The target was the thiol:disulfide interchange protein TlpA from Alphaproteobacteria.

Target sequence: MLLNIWATWCPPCREEMPTLDALQARLGGSDFHVLPLSIDRAGLEPVRRFYRETGIRNLDLYIAEDTRAMLALAVVGLPTTILIDRIGRERGRLAGPAEWNSPEAVAQISALIDERKQ

Starting nanobody, numbered sequentially: EVQLVESGGGVVQPGGSLRLSCAASGFSSIIIFMYWYRQAAGIERELIASIFINGTTNYVDSVKGRFTISRDNSENTMYLQMNSLRAEDTGLYYCASLTVHLRGLEIVLEKYWGQGTLVTVSS

The predicted pose of the binder on its target:
């Protein structure tokens, strides 16, 4: 699972979101999912508008409800992306944007998907 | 902090059914995954089912077709419907959750555990 913490008002977040949509389209399924967790205080409507305007079709909508969490996340910087395996272990973390549909990113995530856990 | 409380365990005959519940409380965060584990006497705790926040489920082979995990996000409750129970299903059943929190200025992933509910399958 790829947890992405972002906001519609965050320019580098906005730039990478189409690459996350492409990644979800390519690798999404029972073994892998992108979770785009928005910290937008205005609720789901800014996210829905952003998805419409940019043509995002494969990403779900999630919003953080904790006001304290929103303030702290704004301080630590956006976007933040966390790679989590099937048993809930953090396998990687990246501050700042990436091209998530790049061959490098796809290869790293595919290797994690192919791991078996008991 | 998130607290998990299991319920619904008991004694049942082989072929019977039980429905376990896991109520989560203390939210200031998002629960990404919820899990059911079981532990038979003298054996390590094993993951048997998981459910992702979007409803996607996974099962180990030994329970596929007999157990169904479900999640009610509005009540923050997870369920395990156990059908066609067998003697080897006897054990202590734990729920667990993976949640996203903030600790100071750091994003933290934490796994929370319940206390367990006992299921005994005996004739």
């Amino acid at each position: 699972m790829l947890l992405n913490i972002w906001a519609t008002w965050c320019p580098p977040c906005r730039e990478e979101m189409p690459t996350l949509d492409a990644l979800q389209a390519r690798l999404g399924g029972s073994d892998f999912h992108v979770l785009p967790l928005s910290i937008d205080r205005a609720g789901l409507e800014p996210v829905r508008r952003f998805y419409r305007e940019t043509g995002i079709r494969n990403l779900d909508l999630y919003i953080a409800e904790d006001t304290r969490a929103m303030l702290a996340l704004a301080v630590v910087g956006l976007p933040t992306t966390i790679l989590i395996d099937r048993i809930g272990r953090e396998r990687g973390r990246l501050a700042g944007p990436a091209e998530w549909n790049s061959p490098e990113a796809v290869a790293q995530i595919s290797a994690l998907i192919d791991e078996r856990k008991q | 902090e998130v607290q998990l409380v299991e319920s619904g365990g008991g004694v049942v005959q082989p072929g019977g059914s039980l429905r376990l519940s896991c109520a989560a409380s203390g939210f200031s965060s998002i629960i990404i995954f919820m899990y059911w584990y079981r532990q038979a006497a003298g054996i390590e705790r094993e993951l048997i089912a998981s459910i992702f926040i979007n409803g996607t489920t996974n099962y180990v082979d030994s329970v596929k077709g007999r157990f169904t995990i479900s999640r009610d996000n509005s009540e923050n409750t997870m369920y395990l419907q156990m059908n066609s129970l067998r003697a080897e299903d006897t054990g202590l059943y734990y729920c667990a959750s993976l949640t996203v929190h903030l600790r100071g200025l750091e994003i933290v992933l934490e796994k929370y555990w319940g206390q367990g509910t006992l299921v005994t399958v005996s004739s």

All structures were predicted, and binding outcomes were computed from their interfaces rather than measured.

The first mutant carried leucine in place of binder Asn54, a CDR2 residue hydrogen-bonded to target His33. For binding to the target, this mutation was predicted to be detrimental. The mutant could not be placed reliably, but a polar side chain may suit this position better.

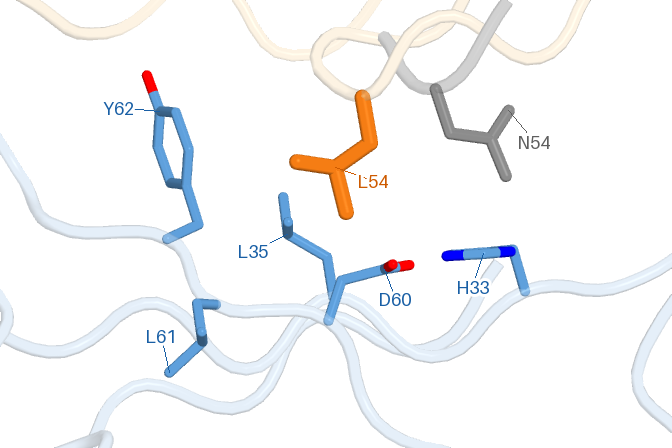
Leucine (orange) in place of binder Asn54 (gray), with target His33, Asp60 and Tyr62 (blue). Only one of the repeated predictions is pictured each time, with dashes for its possible hydrogen bonds; the text follows the consensus of the predictions, so the two can differ.

Lysine was tried in place of Thr57, a CDR2 residue without stable target contacts. The prediction suggested no real difference in affinity, so the starting design remained the running best. Lysine likewise found no lasting partner, although binder Leu105 gained contact with target Val76.

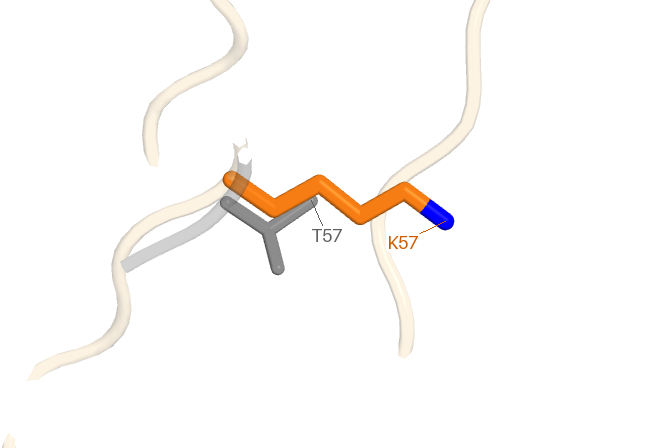
Lysine in place of binder Thr57, with no target residue nearby.

In CDR1, tyrosine was put in place of Ile32, which rested against target Met1 and Leu35. Due to this mutation, the predicted interaction was severely undermined. No reliable binding mode emerged; the larger, more polar ring may not have fitted this hydrophobic patch.

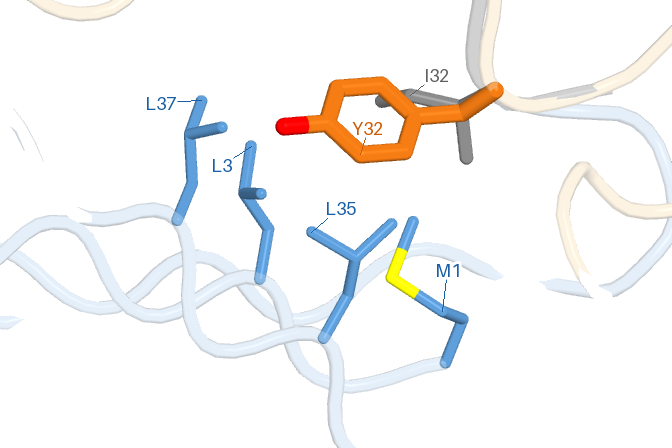
Tyrosine in place of binder Ile32, overlaid on the earlier pose with target Met1, Leu3, Leu35 and Leu37.

A double mutant had tyrosine in place of Phe52 (CDR2), which contacted target Met1, His33 and Leu35, and aspartate in place of Leu102 (CDR3), which contacted the helical target residues Ala69, Ala72 and Leu73. On evaluation, it was predicted to bind more weakly than the running best. Tyrosine held no stable contact, and aspartate lay against target Ala69 and Met70. Both added polarity at largely nonpolar surfaces, so either could have been responsible.

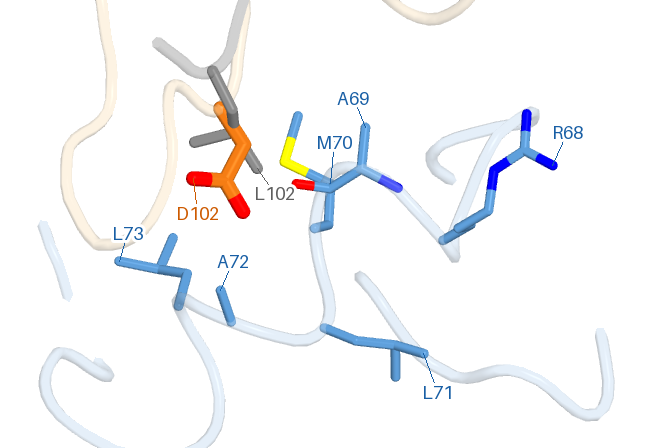
Aspartate in place of binder Leu102, with target Arg68 through Leu73.

Alanine was introduced in place of Gly104, a CDR3 residue with no consistent target contact. For binding, this was predicted to be beneficial, and the mutant became the running best. The added methyl only grazed target Ala69 and Ala72, while binder Asn58 gained a hydrogen bond to the backbone of target Ser30. Alanine may have helped by restricting the loop's flexibility.

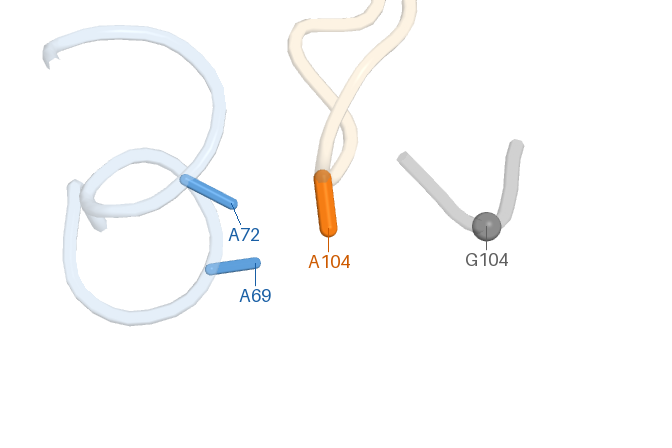
Alanine in place of binder Gly104, with the earlier binder overlaid on the new pose beside target Ala69 and Ala72.

The next mutant combined leucine in place of Asn54, now only brushing target His33, Asp60 and Tyr62, with valine in place of Ala104, near target Ala69 and Ala72. The modelling pointed to a probable loss in affinity. Leucine met target Asp60, valine met target Ala72, and binder Thr56 lost contact with target His33. A hydrophobic group beside a carboxylate may have been unfavorable, consistent with the earlier leucine mutant, but valine's effect was not isolated.

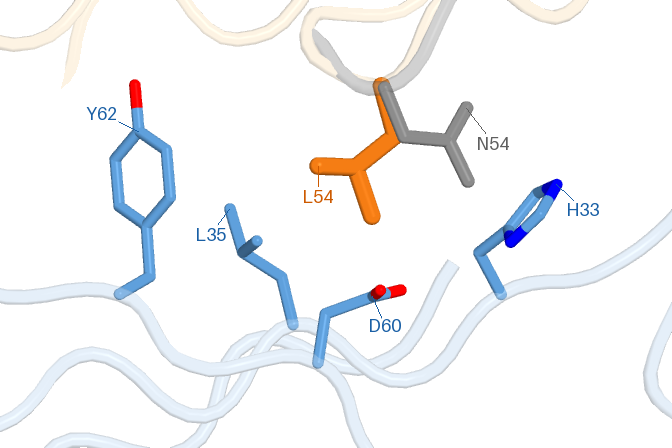
Leucine in place of binder Asn54, with target His33, Leu35, Asp60 and Tyr62.

Histidine in place of Asn58 (CDR2), which bonded to the target Ser30 backbone, was paired with glycine in place of Leu105 (CDR3), which lay against target Ala72. Due to these mutations, the modelled interaction was greatly weakened. The binder shifted: histidine hydrogen-bonded to target Arg86, glycine merely skimmed target Val76, and binder Val100 left target Leu3. Removing leucine may have cost a hydrophobic support, though histidine could also have contributed.

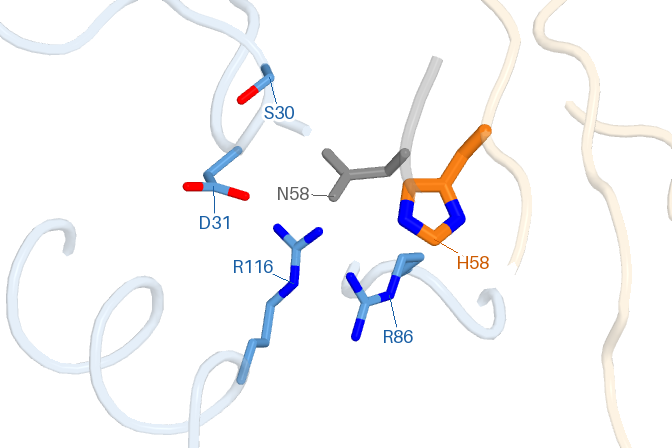
Histidine in place of binder Asn58, with target Ser30, Asp31, Arg86 and Arg116.

Another mutant carried tryptophan in place of Leu102, then against target Met70, and leucine in place of Ile107 (CDR3), which nestled among target Ile5, Leu73, Thr80 and Ile82. This binder was predicted to bind far more weakly than the running best. Tryptophan reached target Ala69, Ala72 and Leu73. The new leucine kept the backbone hydrogen bond to target Arg93 but packed only against target Ile5, suggesting that isoleucine's shape mattered, although tryptophan's bulk was another possible cause.

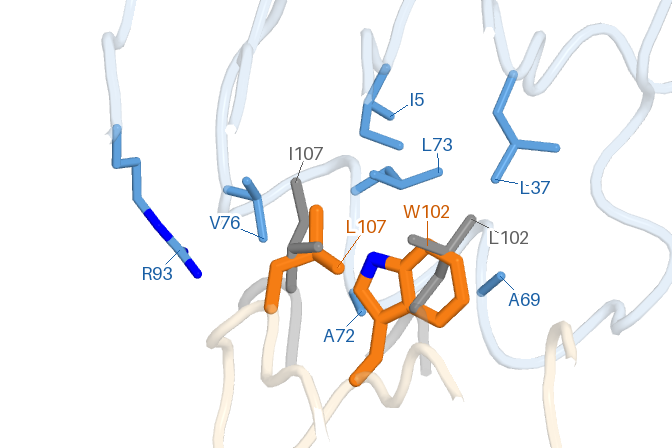
Tryptophan and leucine in place of binder Leu102 and Ile107, with target Ile5, Ala69, Ala72, Leu73 and Arg93.

Isoleucine in place of Thr56 (CDR2), which touched target Ser30 and His33, was combined with glycine in place of Leu105, which touched target Ala72. For binding, the pair was predicted to be highly detrimental. Isoleucine retained only target His33, and the binder shifted, separating its Ile32 from target Leu35 and its Phe52 from target His33. Both mutants with this glycine had moved, implicating the loss of leucine without proving it responsible.

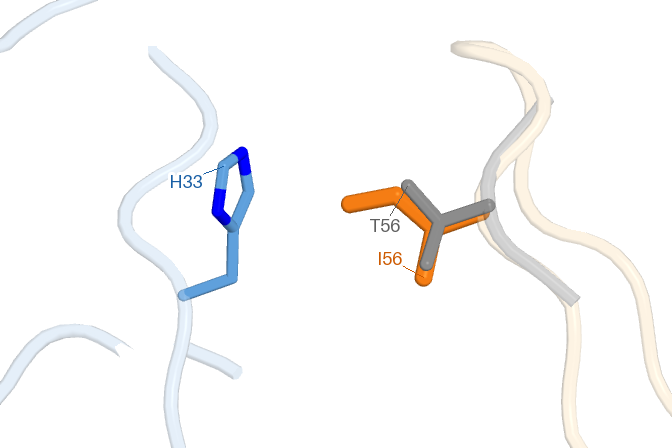
Isoleucine in place of binder Thr56, with the earlier binder overlaid on the new pose beside target His33.

Phenylalanine was tried in place of Leu102, which contacted target Met70. The prediction read as a probable gain in affinity, and the mutation was carried forward. The ring lay among target Ile5, Leu37, Ala64, Asp66, Arg68, Ala69 and Ala72, apparently filling a pocket between strands and helix more fully than leucine had.

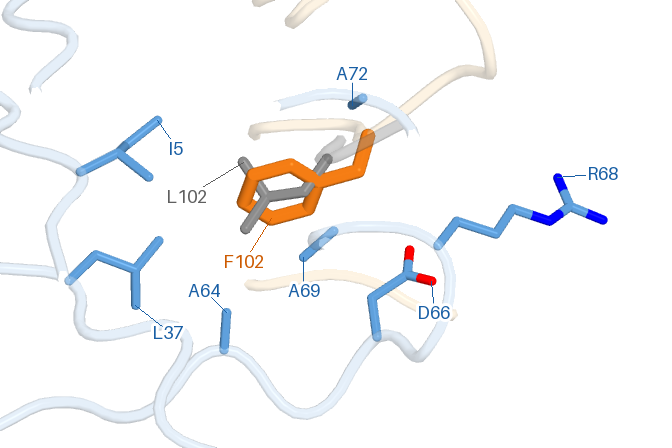
Phenylalanine in place of binder Leu102, with target Ile5, Leu37, Ala64, Asp66, Arg68, Ala69 and Ala72.

In CDR3, isoleucine was put in place of Leu109, which rested on target Ile84. The predicted interaction was essentially undisturbed, and the mutation was not kept. Isoleucine additionally reached target Ile82, while binder Leu98 lost contact with target Ile84, changes that may have offset each other.

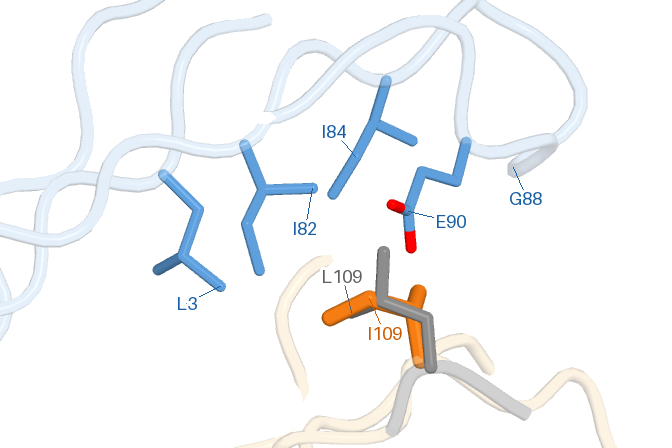
Isoleucine in place of binder Leu109, with target Ile82, Ile84 and Glu90.

Lysine in place of Phe102, the pocket's occupant, was paired with isoleucine in place of Ala104, which lightly touched target Leu71, Ala72 and Val75. Once evaluated, this binder was expected to bind much more weakly than the running best. Its placement was uncertain. Burying a charge in the mostly hydrophobic pocket was a plausible cause, as was crowding by isoleucine.

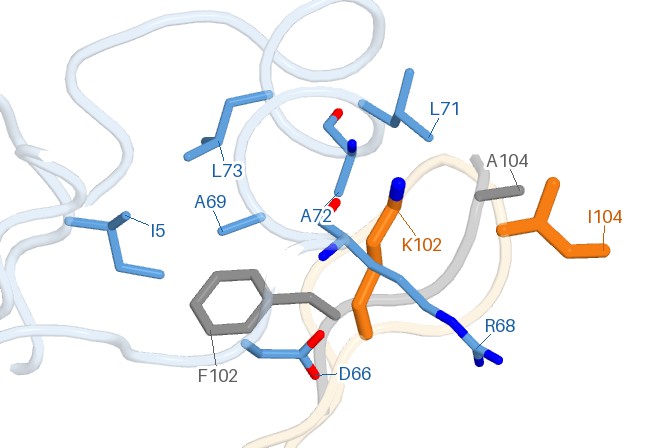
Lysine and isoleucine in place of binder Phe102 and Ala104, overlaid on the earlier pose with target Ile5, Asp66, Leu71 and Ala72.

Tryptophan was introduced in place of Tyr35 (CDR1), which leaned on target Ile87. For binding, this was predicted to be neutral, and tyrosine was retained. Tryptophan contacted target Arg86, Ile87 and Gly88 and hydrogen-bonded to that arginine's backbone; the contacts did not explain why no gain followed.

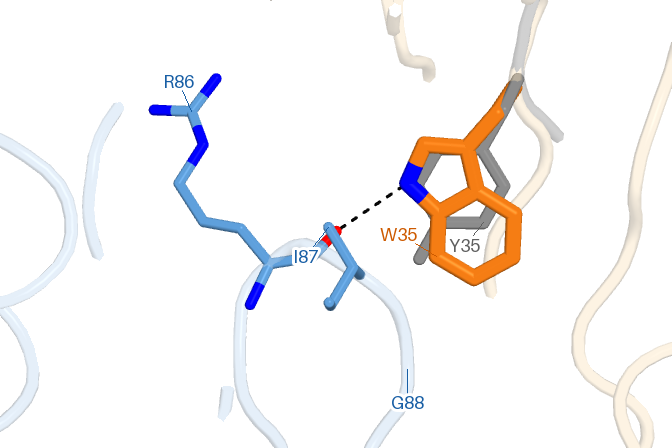
Tryptophan in place of binder Tyr35, with target Arg86, Ile87 and Gly88.

Tyrosine was tested in place of Phe102, which spanned the pocket from target Ile5 to Ala72. The modelling indicated a probable large loss in affinity. Tyrosine kept only target Ala69 and Ala72, suggesting that the pocket could not accommodate the added hydroxyl.

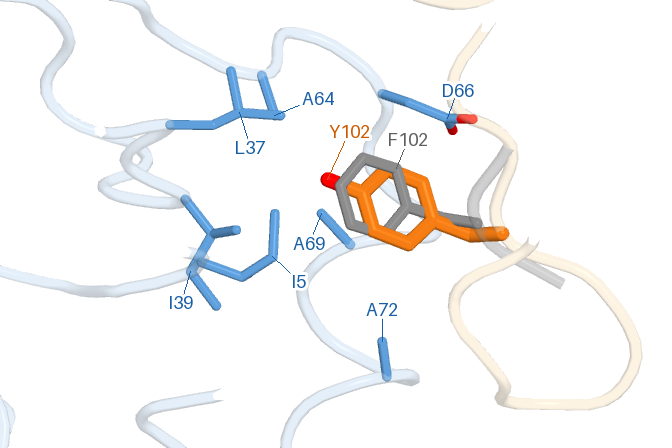
Tyrosine in place of binder Phe102, with target Ile5, Leu37, Ala69 and Ala72.

A further mutant had alanine in place of Thr57 and serine in place of Arg103 (CDR3), residues that grazed target Ser30 and Ala72, respectively. Due to these mutations, the predicted interaction was reinforced, and both were kept. Alanine made no stable contact, serine brushed target Arg68, and binder Leu109 gained contact with target Glu90. These modest changes did not clearly explain the gain, and neither mutation could be credited alone.

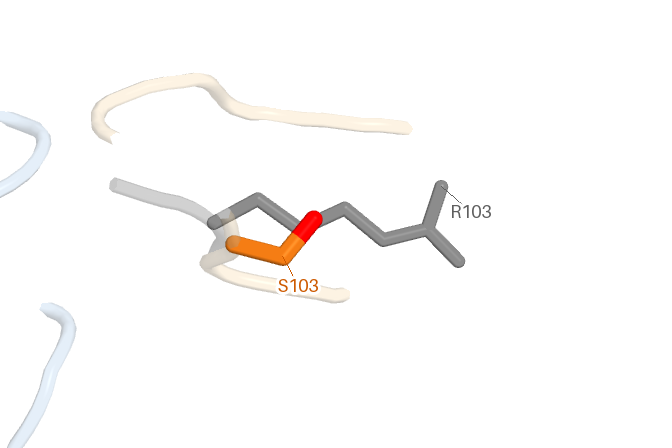
Serine in place of binder Arg103, with no target residue close enough to be drawn.

Isoleucine was put in place of Leu98, a CDR3 residue against target Gly88. This binder was predicted to bind more weakly than the running best. That contact persisted, but binder Val100 left target Leu3, and binder Lys111 lost its hydrogen bond to the target Ile87 backbone. Branching nearer the main chain may have disturbed the base of the loop.

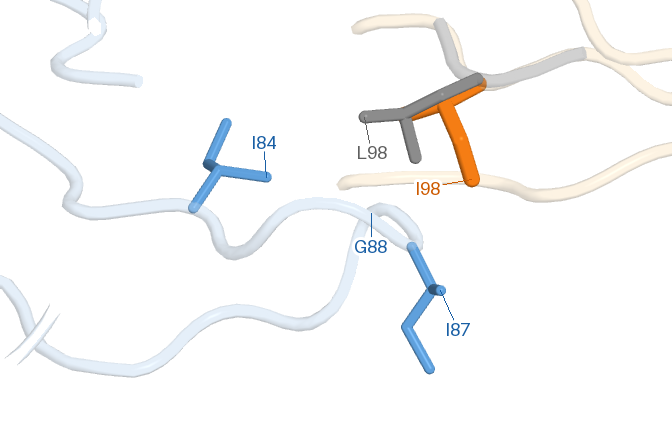
Isoleucine in place of binder Leu98, with target Ile84, Ile87 and Gly88.

The best design overall carried alanine in place of Thr57, phenylalanine in place of Leu102, serine in place of Arg103 and alanine in place of Gly104. Its interface was confidently modelled, and its predicted binding far exceeded that of the starting design.

Final sequence: EVQLVESGGGVVQPGGSLRLSCAASGFSSIIIFMYWYRQAAGIERELIASIFINGTANYVDSVKGRFTISRDNSENTMYLQMNSLRAEDTGLYYCASLTVHFSALEIVLEKYWGQGTLVTVSS

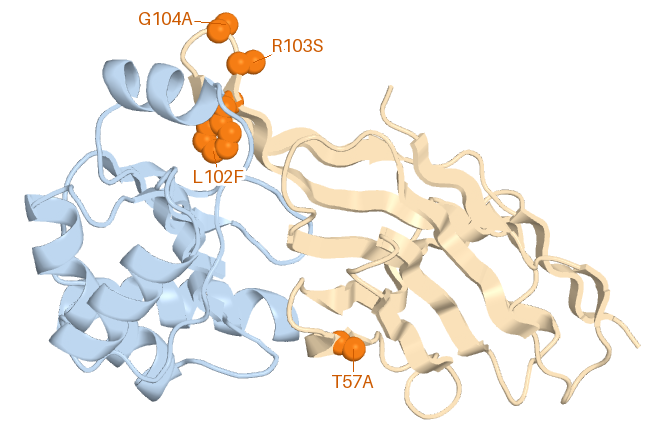
The final complex, with the target pale blue, the binder pale orange and the mutated side chains as orange spheres.

Overall, the predictions favored closely fitting hydrophobic side chains. In binder CDR3, these were Phe102 between target Ile5 and the helix around Ala69, Leu105 against target Val75, and Ile107 against target Ile5 and Leu73, with a backbone bond to target Arg93. Binder Ile32 and Phe52 covered target Met1 and Leu35. Elsewhere in the binder, the predictions preferred a small Ala104, a polar Asn54, leucine at 98 and the Ala57–Ser103 pair, while tolerating tryptophan at 35 and isoleucine at 109. They disfavored tyrosine at 32 or 102, leucine at 54 and isoleucine at 98. On the weaker evidence of double mutants, they also argued against charge or tryptophan at 102, larger branched residues at 104, glycine at 105 and leucine at 107.